Reading a Binding Surface: Notes on a Minibinder for a Bacterial Prolyl Isomerase

Target, a bacterial peptidyl-prolyl cis-trans isomerase (possibly one domain of it): MVVELDFILDYNLPIFFIFEAYMNKISAILNLSAFILGMALLSQTAFSQTKQGAIKVTELIQTDTKIGSGEAASGGHTVEVHYTGWLYSATAPQKKGAKFDSSLDRGTPFSFLLGSGRVIKGWDKGVSGMKIGGQRTLIIPAELAYGSRGAGDVIPPNATLIFDVELLGFH
Binder, the 79-residue starting minibinder: MTREELLEQAKEALREKMEKHNIPLEPFDYAVENGLLEGPPQEDEGNYIVHFIIPIDDDGDVWRLTVQRIGGKWYLSFV

The two are predicted to dock like this:
Amino acid sequence: MVVELDFILDYNLPIFFIFEAYMNKISAILNLSAFILGMALLSQTAFSQTKQGAIKVTELIQTDTKIGSGEAASGGHTVEVHYTGWLYSATAPQKKGAKFDSSLDRGTPFSFLLGSGRVIKGWDKGVSGMKIGGQRTLIIPAELAYGSRGAGDVIPPNATLIFDVELLGFH
Amino acid sequence: MTREELLEQAKEALREKMEKHNIPLEPFDYAVENGLLEGPPQEDEGNYIVHFIIPIDDDGDVWRLTVQRIGGKWYLSFV
Repeated sequence: MVVELDFILDYNLPIFFIFEAYMNKISAILNLSAFILGMALLSQTAFSQTKQGAIKVTELIQTDTKIGSGEAASGGHTVEVHYTGWLYSATAPQKKGAKFDSSLDRGTPFSFLLGSGRVIKGWDKGVSGMKIGGQRTLIIPAELAYGSRGAGDVIPPNATLIFDVELLGFH
Repeated sequence: MTREELLEQAKEALREKMEKHNIPLEPFDYAVENGLLEGPPQEDEGNYIVHFIIPIDDDGDVWRLTVQRIGGKWYLSFV
């Protein structure tokens, strides 16, 4: 009786260990597959929501919030502006995420030669055509700003920027 | 203060701001060493502005970084 019991256990131990090891491998594969699928679904959901929740900013978007008067600023003019810049955020109020810069914080207008490449491309394009006293919001894709390199800790790679600009004067 | 002294202060200020913000200094230091960094100061009633164009690589990519001196302090503009 004892010998038969020991023999039965010996006969079945490799099968039980193989079955348990096999079930553990299946469970590990299923858990890994579920984790990978979960990560893929999270990536797809985030990607889809980004595509659905925001218009892709691939071109400069200009929105006049106040129309100025007189002659329009153009290339070759030295313009004076006040501005505020934010990182674009599709979920933030008015799409304005973290503020990174403002001439208003310094209390002094910012001046530049329009159309000369002394500022980011989105500014040379976006300030052109403004009239004195005008106010314009610029949404600038990274390709017209700081690109895939960004600018240190302030401007992330591939960042879309949003600026409010007021044209104070030019000559 | 002379125009050359203001430009040297502007370069020092830009370098300090770039370092503070972890903007890589190698392209700036290379441009300074090789006389590639230009930007005469624009004077405006005791305020100064210098637009720097810094070559990053051989493909023509640049950083556009501007410094302003206002009330004796230097500010970096991201525009």

The target belongs to a family of enzymes that speed the cis-trans flipping of peptide bonds before proline. Structures and outcomes here are all computed: each effect rests on a prediction model's scoring of the interface, and nothing has been measured.

The site combines a greasy floor with a polar rim. Target residues Tyr83, Phe100, Phe110, Phe112, Trp123 and Phe163 supply aromatic surface. Around them lie charged groups, notably Glu80, Asp101, Arg106, Arg118, Arg149 and Asp153, and a loop running from Gly150 to Ile155. In the starting model, the binder's His21, Asn22 and Ile23 meet that loop. Its strands cross Phe110 and Arg106, and its tail, Phe78 and Val79, reaches the aromatic floor. Each round below swaps one or two binder residues in the best design so far.

1. This round puts histidine in place of Arg64 and leucine in place of Phe78. On strand 3, the Arg64 side chain hydrogen-bonds to the backbone of target Gly117 and Val119 and rests on Val119, while its own backbone bonds to Tyr146. Phe78, in the tail, sits against Phe100, Ala151 and Val154, with a backbone hydrogen bond to Asp101. The pair is predicted to leave binding about where it was, so the starting design stays the best design so far. His64 keeps the old hydrogen bonds and also touches Arg118 and Ile120. Leu78 gives up Ala151 but meets Tyr146. Similar contact before and after probably explains the level result.

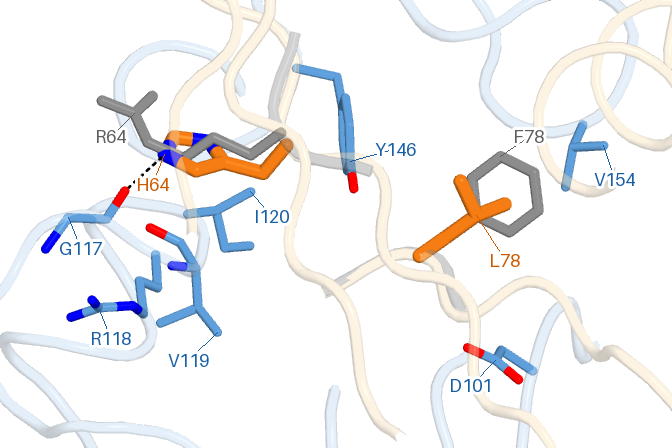
Close-up of histidine in place of Arg64 and leucine in place of Phe78, with the old side chains gray, the new ones orange and target residues, including Asp101, Val119, Tyr146 and Val154, in blue. Throughout, dashed lines are the polar contacts of just the one model drawn; the discussion ignores those that don't recur across predictions.

2. Arg64 is swapped again, this time alone and for tyrosine. The arginine's contacts are those just described: side-chain bonds to the backbone of Gly117 and Val119, and packing on Val119. Predicted binding shows no clear change, and the best design so far stands. Tyr64 loses the side-chain hydrogen bonds but lies against Arg118, Val119 and Ile120, and the backbone bond to Tyr146 survives. The broader packing may make up for the lost polar contacts.

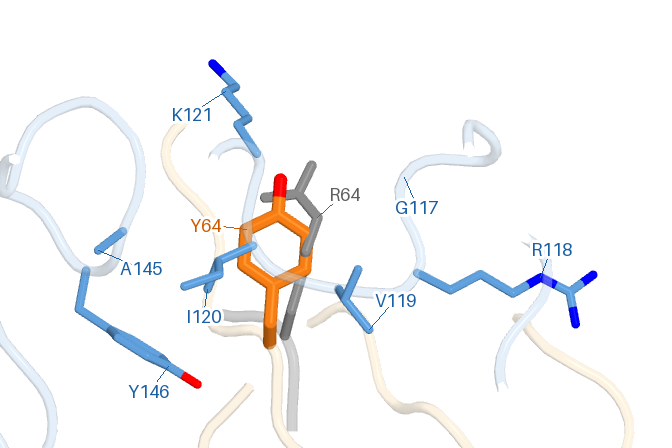
Close-up of tyrosine in place of Arg64, near target residues Gly117, Arg118, Val119, Ile120 and Tyr146.

3. Glutamine takes the place of Ile23, a loop residue just after helix 1. Ile23 is a greasy side chain nestled against Ala151 and Gly152 of the target loop. The variant is predicted to bind far more weakly, and it is set aside. The model can no longer place residue 23 with confidence, so there are no new contacts to read. A likely reason is that a polar amide is a poor replacement for a hydrophobic side chain at this spot.

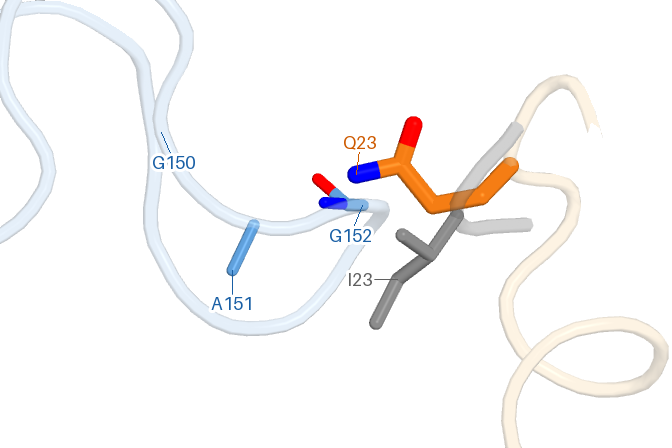
Close-up of glutamine in place of Ile23, laid onto the earlier design's pose, near target residues Gly150, Ala151 and Gly152.

4. Here methionine replaces Glu45 and leucine replaces Phe78. Glu45, in a loop, has no lasting contact with the target; Phe78 holds its place against Phe100, Ala151 and Val154. Together the swaps are predicted to boost binding, and this variant becomes the best design so far. Met45 still makes no steady contact. Leu78 touches Phe100, Val154 and Ile155 and keeps the backbone bond to Asp101. Elsewhere, His51 gains a hydrogen bond to the backbone of Arg118, while Gln68 loses its contacts with Arg106 and Phe110. The contacts do not explain the gain, and neither swap can claim it: the same leucine made no clear difference beside His64.

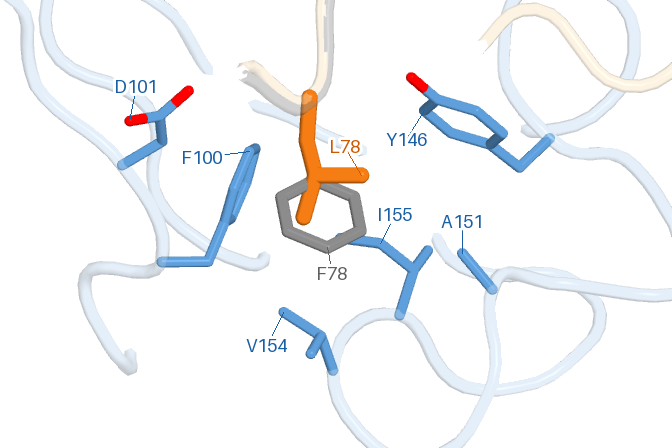
Close-up of leucine in place of Phe78, near target residues Phe100, Asp101, Tyr146, Ala151, Val154 and Ile155.

5. Threonine replaces Gln68 and isoleucine replaces Leu76. In the current model the Gln68 side chain hydrogen-bonds to the backbone of Pro109, while Leu76 only grazes Asp101 and Arg106. The double swap is predicted to diminish binding, so it is not carried forward. Thr68 makes little more than a glancing contact with Phe110, and Ile76 behaves much like the leucine before it. Ile49 also loses its hold on Phe110, though His51 gains Phe112. The shorter threonine probably costs a useful polar contact, but the two swaps are not separated.

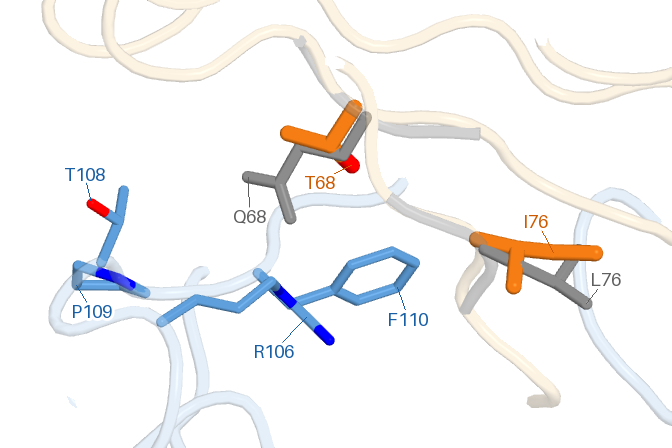
Close-up of threonine in place of Gln68 and isoleucine in place of Leu76, near target residues Arg106, Thr108, Pro109 and Phe110.

6. Asparagine goes in for Ile70 and methionine for Val79. Ile70 lies on Arg106 and Thr108. Val79, at the very end of the chain, packs among Tyr83, Phe110 and Trp123, and its backbone bonds to Ile120 and Tyr146. The result is predicted to bind more weakly, and the best design so far is kept. Yet Asn70 hydrogen-bonds to Thr108 and to the backbone of Arg106, and Met79 reaches further, to Val119 and Phe163, with its backbone bonds intact. The listed contacts do not account for the loss, nor do they show which swap is responsible.

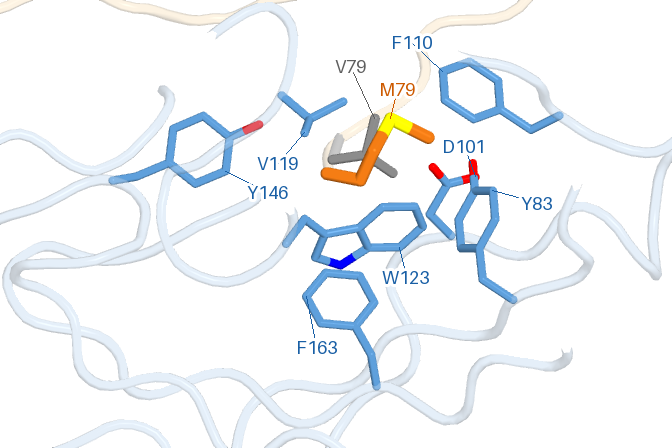
Close-up of methionine in place of Val79, near target residues Tyr83, Phe110, Val119, Trp123 and Phe163.

7. Arginine replaces Asp57, a loop residue that forms a salt bridge with the target's Arg149. Despite the reversed charge, predicted binding is essentially unchanged, and the earlier design remains in place. Arg57 makes no steady contact, but the binder's own Asp61 now forms a salt bridge with Arg149. That substitute bridge may be what keeps the balance.

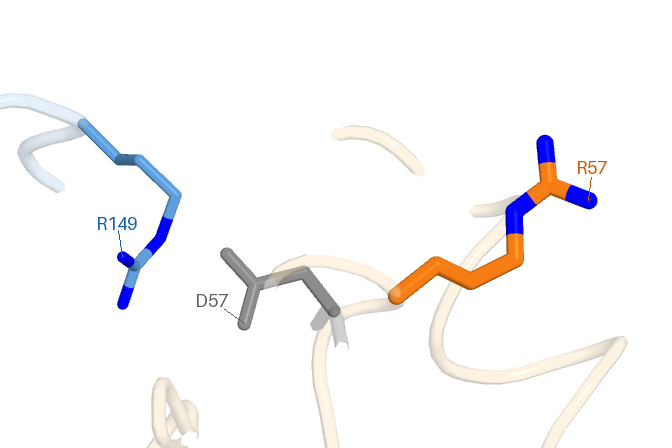
Close-up of arginine in place of Asp57, near target residue Arg149.

8. Arginine also enters at Leu65, on strand 3, where the leucine does no more than brush Tyr146. Predicted binding weakens, and the swap is dropped. Arg65 packs more fully on Tyr146, but nearby Trp63 loses its hydrogen bond to the backbone of Gly150, and Arg64 loses its backbone bond to Tyr146. The new contact probably does not repay those losses.

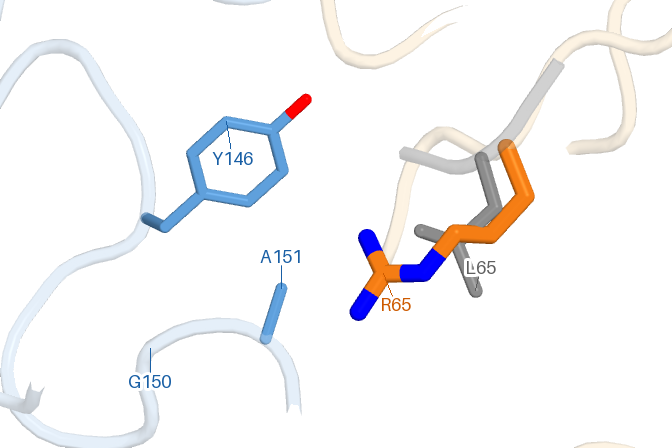
Close-up of arginine in place of Leu65, near target residues Tyr146, Gly150 and Ala151.

9. Phenylalanine replaces Tyr75, a strand 4 residue whose ring rests on the target's Arg106. This removes a single hydroxyl group. The prediction barely moves, and the best design so far does not change. Phe75 still packs on Arg106, which suggests that the ring matters here more than the hydroxyl.

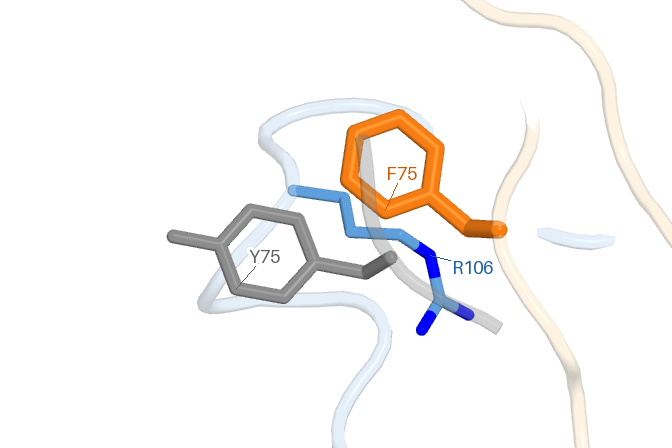
Close-up of phenylalanine in place of Tyr75, near target residue Arg106.

10. Phenylalanine replaces Asp44, on strand 1. The aspartate sits close to the target's Glu80, two negative charges side by side. With this one swap the design is predicted to bind more tightly, and it becomes the best design so far. Phe44 packs on Glu80, Pro109 and Ser111, while Gln42 gains contact with Ser111 and Gln68 with Phe110. The likely reason is that a repulsive charge gives way to a large hydrophobic surface.

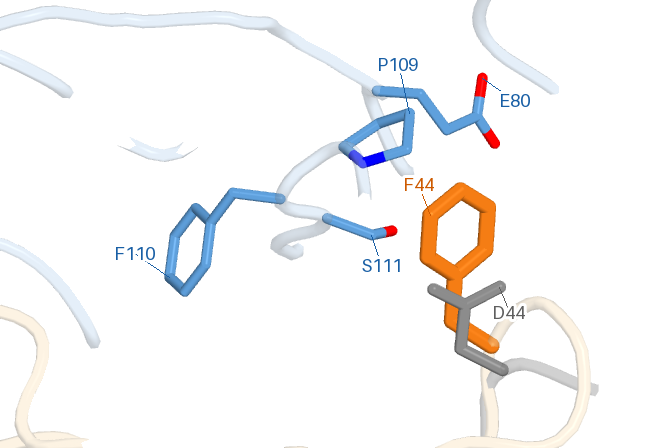
Close-up of phenylalanine in place of Asp44, near target residues Glu80, Pro109, Phe110 and Ser111.

11. Valine replaces Ile23 and tyrosine replaces Leu78. Ile23 still rests on Ala151 and Gly152, and Leu78 on Phe100, Val154 and Ile155. The pair is predicted to bind about as well as its parent, which is retained. Val23 keeps both of the isoleucine's contacts; Tyr78 keeps the leucine's and adds Ala151. Both positions stay well packed, which fits the level outcome.

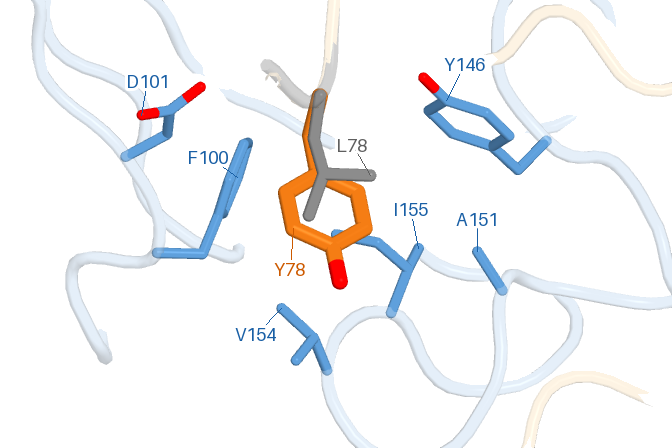
Close-up of tyrosine in place of Leu78, near target residues Phe100, Asp101, Ala151, Val154 and Ile155.

12. Lysine replaces His21 and tryptophan replaces Ile56. His21, on helix 1, has a backbone-to-backbone hydrogen bond with Asp153 and packs on Val154; Ile56 sits on Arg149. Binding is predicted to diminish, so the parent design continues. Surprisingly, Lys21 and Trp56 reproduce the old contacts, and Asp61 and Gln68 even gain polar ones, to Arg149 and Arg106. The contacts leave this loss unexplained, and the two swaps cannot be told apart.

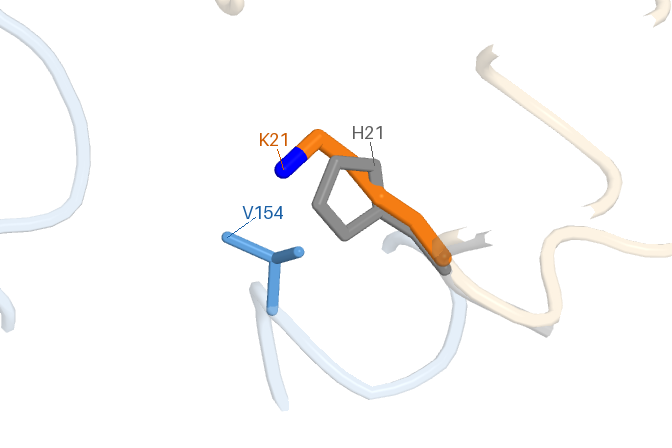
Close-up of lysine in place of His21, near target residue Val154.

13. Phenylalanine replaces His51 and valine replaces Thr66, on neighboring strands. His51 packs on Phe110 and Arg118 and hydrogen-bonds to the backbone of Arg118; Thr66 packs on Phe110. The combination is predicted to boost binding and becomes the best design so far. Phe51 gives up the hydrogen bond but adds Phe112 to its packing, and Val66 stays on Phe110. More hydrophobic side chains probably suit this aromatic patch, though the round does not show how the gain divides.

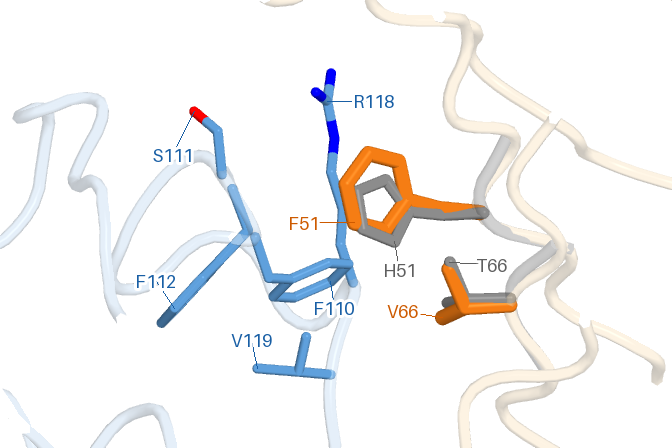
Close-up of phenylalanine in place of His51 and valine in place of Thr66, near target residues Phe110, Phe112, Arg118 and Val119.

14. Tyrosine replaces Ile49 and arginine replaces Leu76. Ile49 packs on Phe110 and Ser111, while Leu76 merely skims Asp101. The variant is predicted to bind more weakly and goes no further. On paper it gains: Tyr49 adds hydrogen bonds to the backbone of Pro109 and Ser111, and Arg76 forms a salt bridge with Asp101. Trp63, however, loses its packing on Arg149. That loss alone is thin evidence, so the cause stays open.

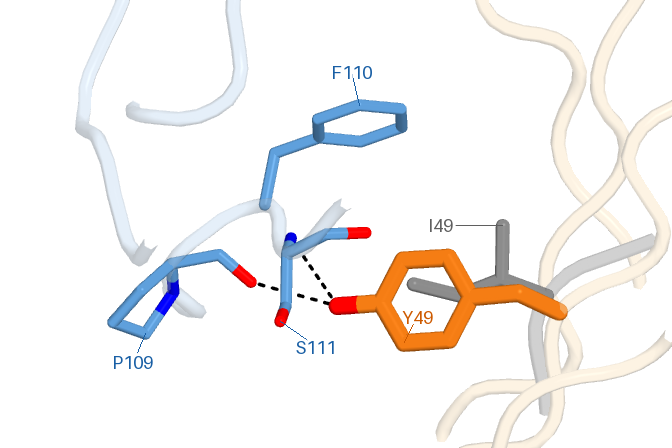
Close-up of tyrosine in place of Ile49, near target residues Pro109, Phe110 and Ser111.

15. Tyrosine replaces Gly39, a loop residue without steady target contact. Predicted binding holds level, and the best design so far is unchanged. Tyr39 finds no lasting partner either. Asp57 loses its salt bridge with Arg149, apparently at little cost.

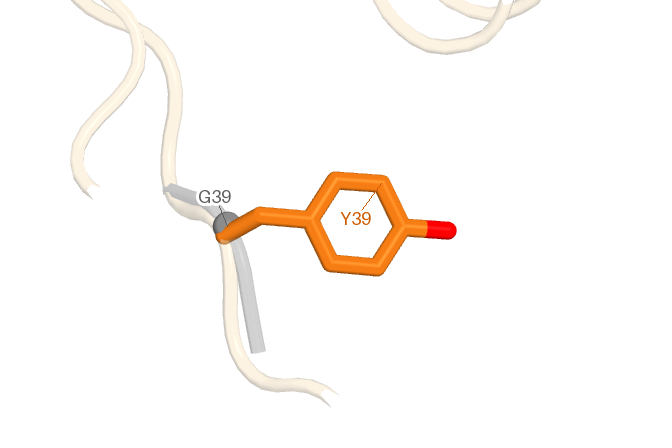
Close-up of tyrosine in place of Gly39, with no target residue close enough to be drawn.

16. Arginine replaces Tyr75 and phenylalanine replaces Leu76. Tyr75 packs on Arg106, and Leu76 still only skims Asp101. This pair is predicted to diminish binding, and it is left behind. Arg75 remains against Arg106, and Phe76 makes only slight contact with Asp101 and Arg106. Two positive charges close together may be the problem, though Phe76 could contribute.

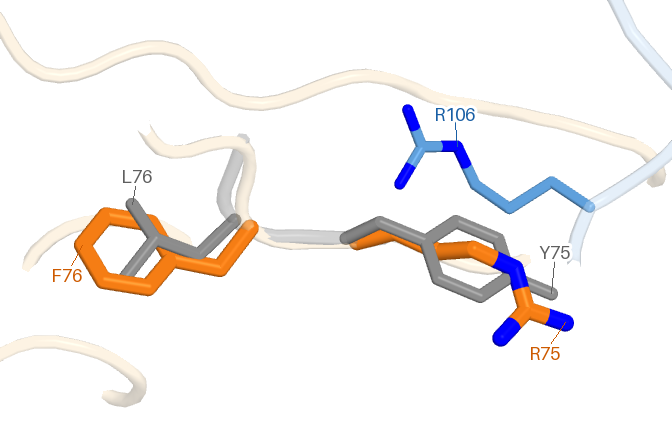
Close-up of arginine in place of Tyr75 and phenylalanine in place of Leu76, near target residue Arg106.

17. Serine replaces Ile23 and leucine replaces Phe44. Ile23 packs on Ala151 and Gly152; Phe44 covers Glu80, Pro109 and Ser111. The double swap is predicted to bind far more weakly, and the parent stays ahead. Neither new residue is placed confidently. Small, polar serine is a plausible culprit, since glutamine at position 23 did similar damage alone, but leucine's share is unknown.

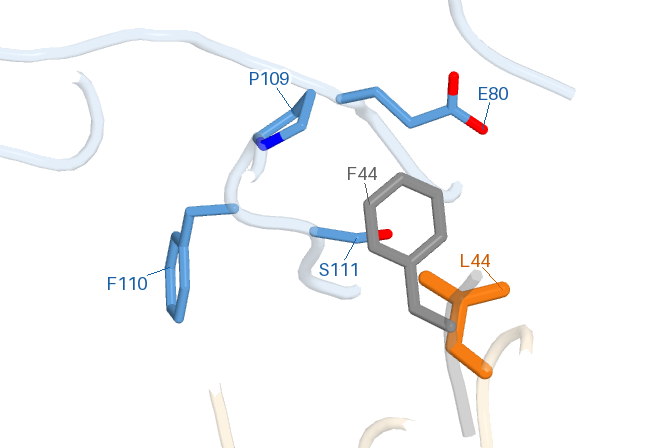
Close-up of leucine in place of Phe44, laid onto the earlier design's pose, near target residues Glu80, Pro109, Phe110 and Ser111.

The overall best is the design from round 13, which carries Phe44, Met45, Phe51, Val66 and Leu78 and is predicted to bind far more tightly than the starting design.

Final binder sequence: MTREELLEQAKEALREKMEKHNIPLEPFDYAVENGLLEGPPQEFMGNYIVFFIIPIDDDGDVWRLVVQRIGGKWYLSLV

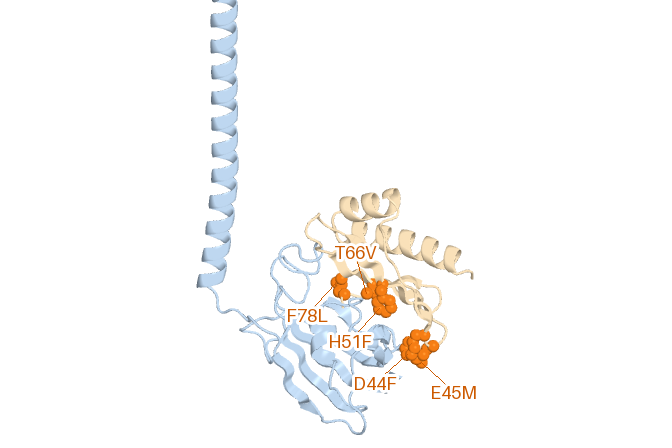
The whole final complex, with the target pale blue, the binder pale orange and the side chains that differ from the start shown as orange spheres.

What does this target want from a binder? The predictions favor a hydrophobic residue at binder position 23, against Ala151 and Gly152: isoleucine and valine serve, while glutamine, and serine in a paired swap, go with heavy losses. They favor phenylalanine over aspartate at position 44, beside Glu80, and hydrophobic side chains at 51 and 66, over Phe110, though those two were tried only together. Position 78 accepts phenylalanine, leucine or tyrosine against Phe100 and Val154. Position 75 wants an aromatic ring on Arg106, and arginine there is a doubtful choice. Position 64 is tolerant, and the salt bridge from Asp57 to Arg149 looks dispensable. The predictions advise against negative charge near Glu80 and against arginine at 65. Every swap at 76 came with a loss, but never alone, so leucine is simply the cautious choice there. Finally, extra contacts did not guarantee a better prediction: several variants gained them and still fell behind.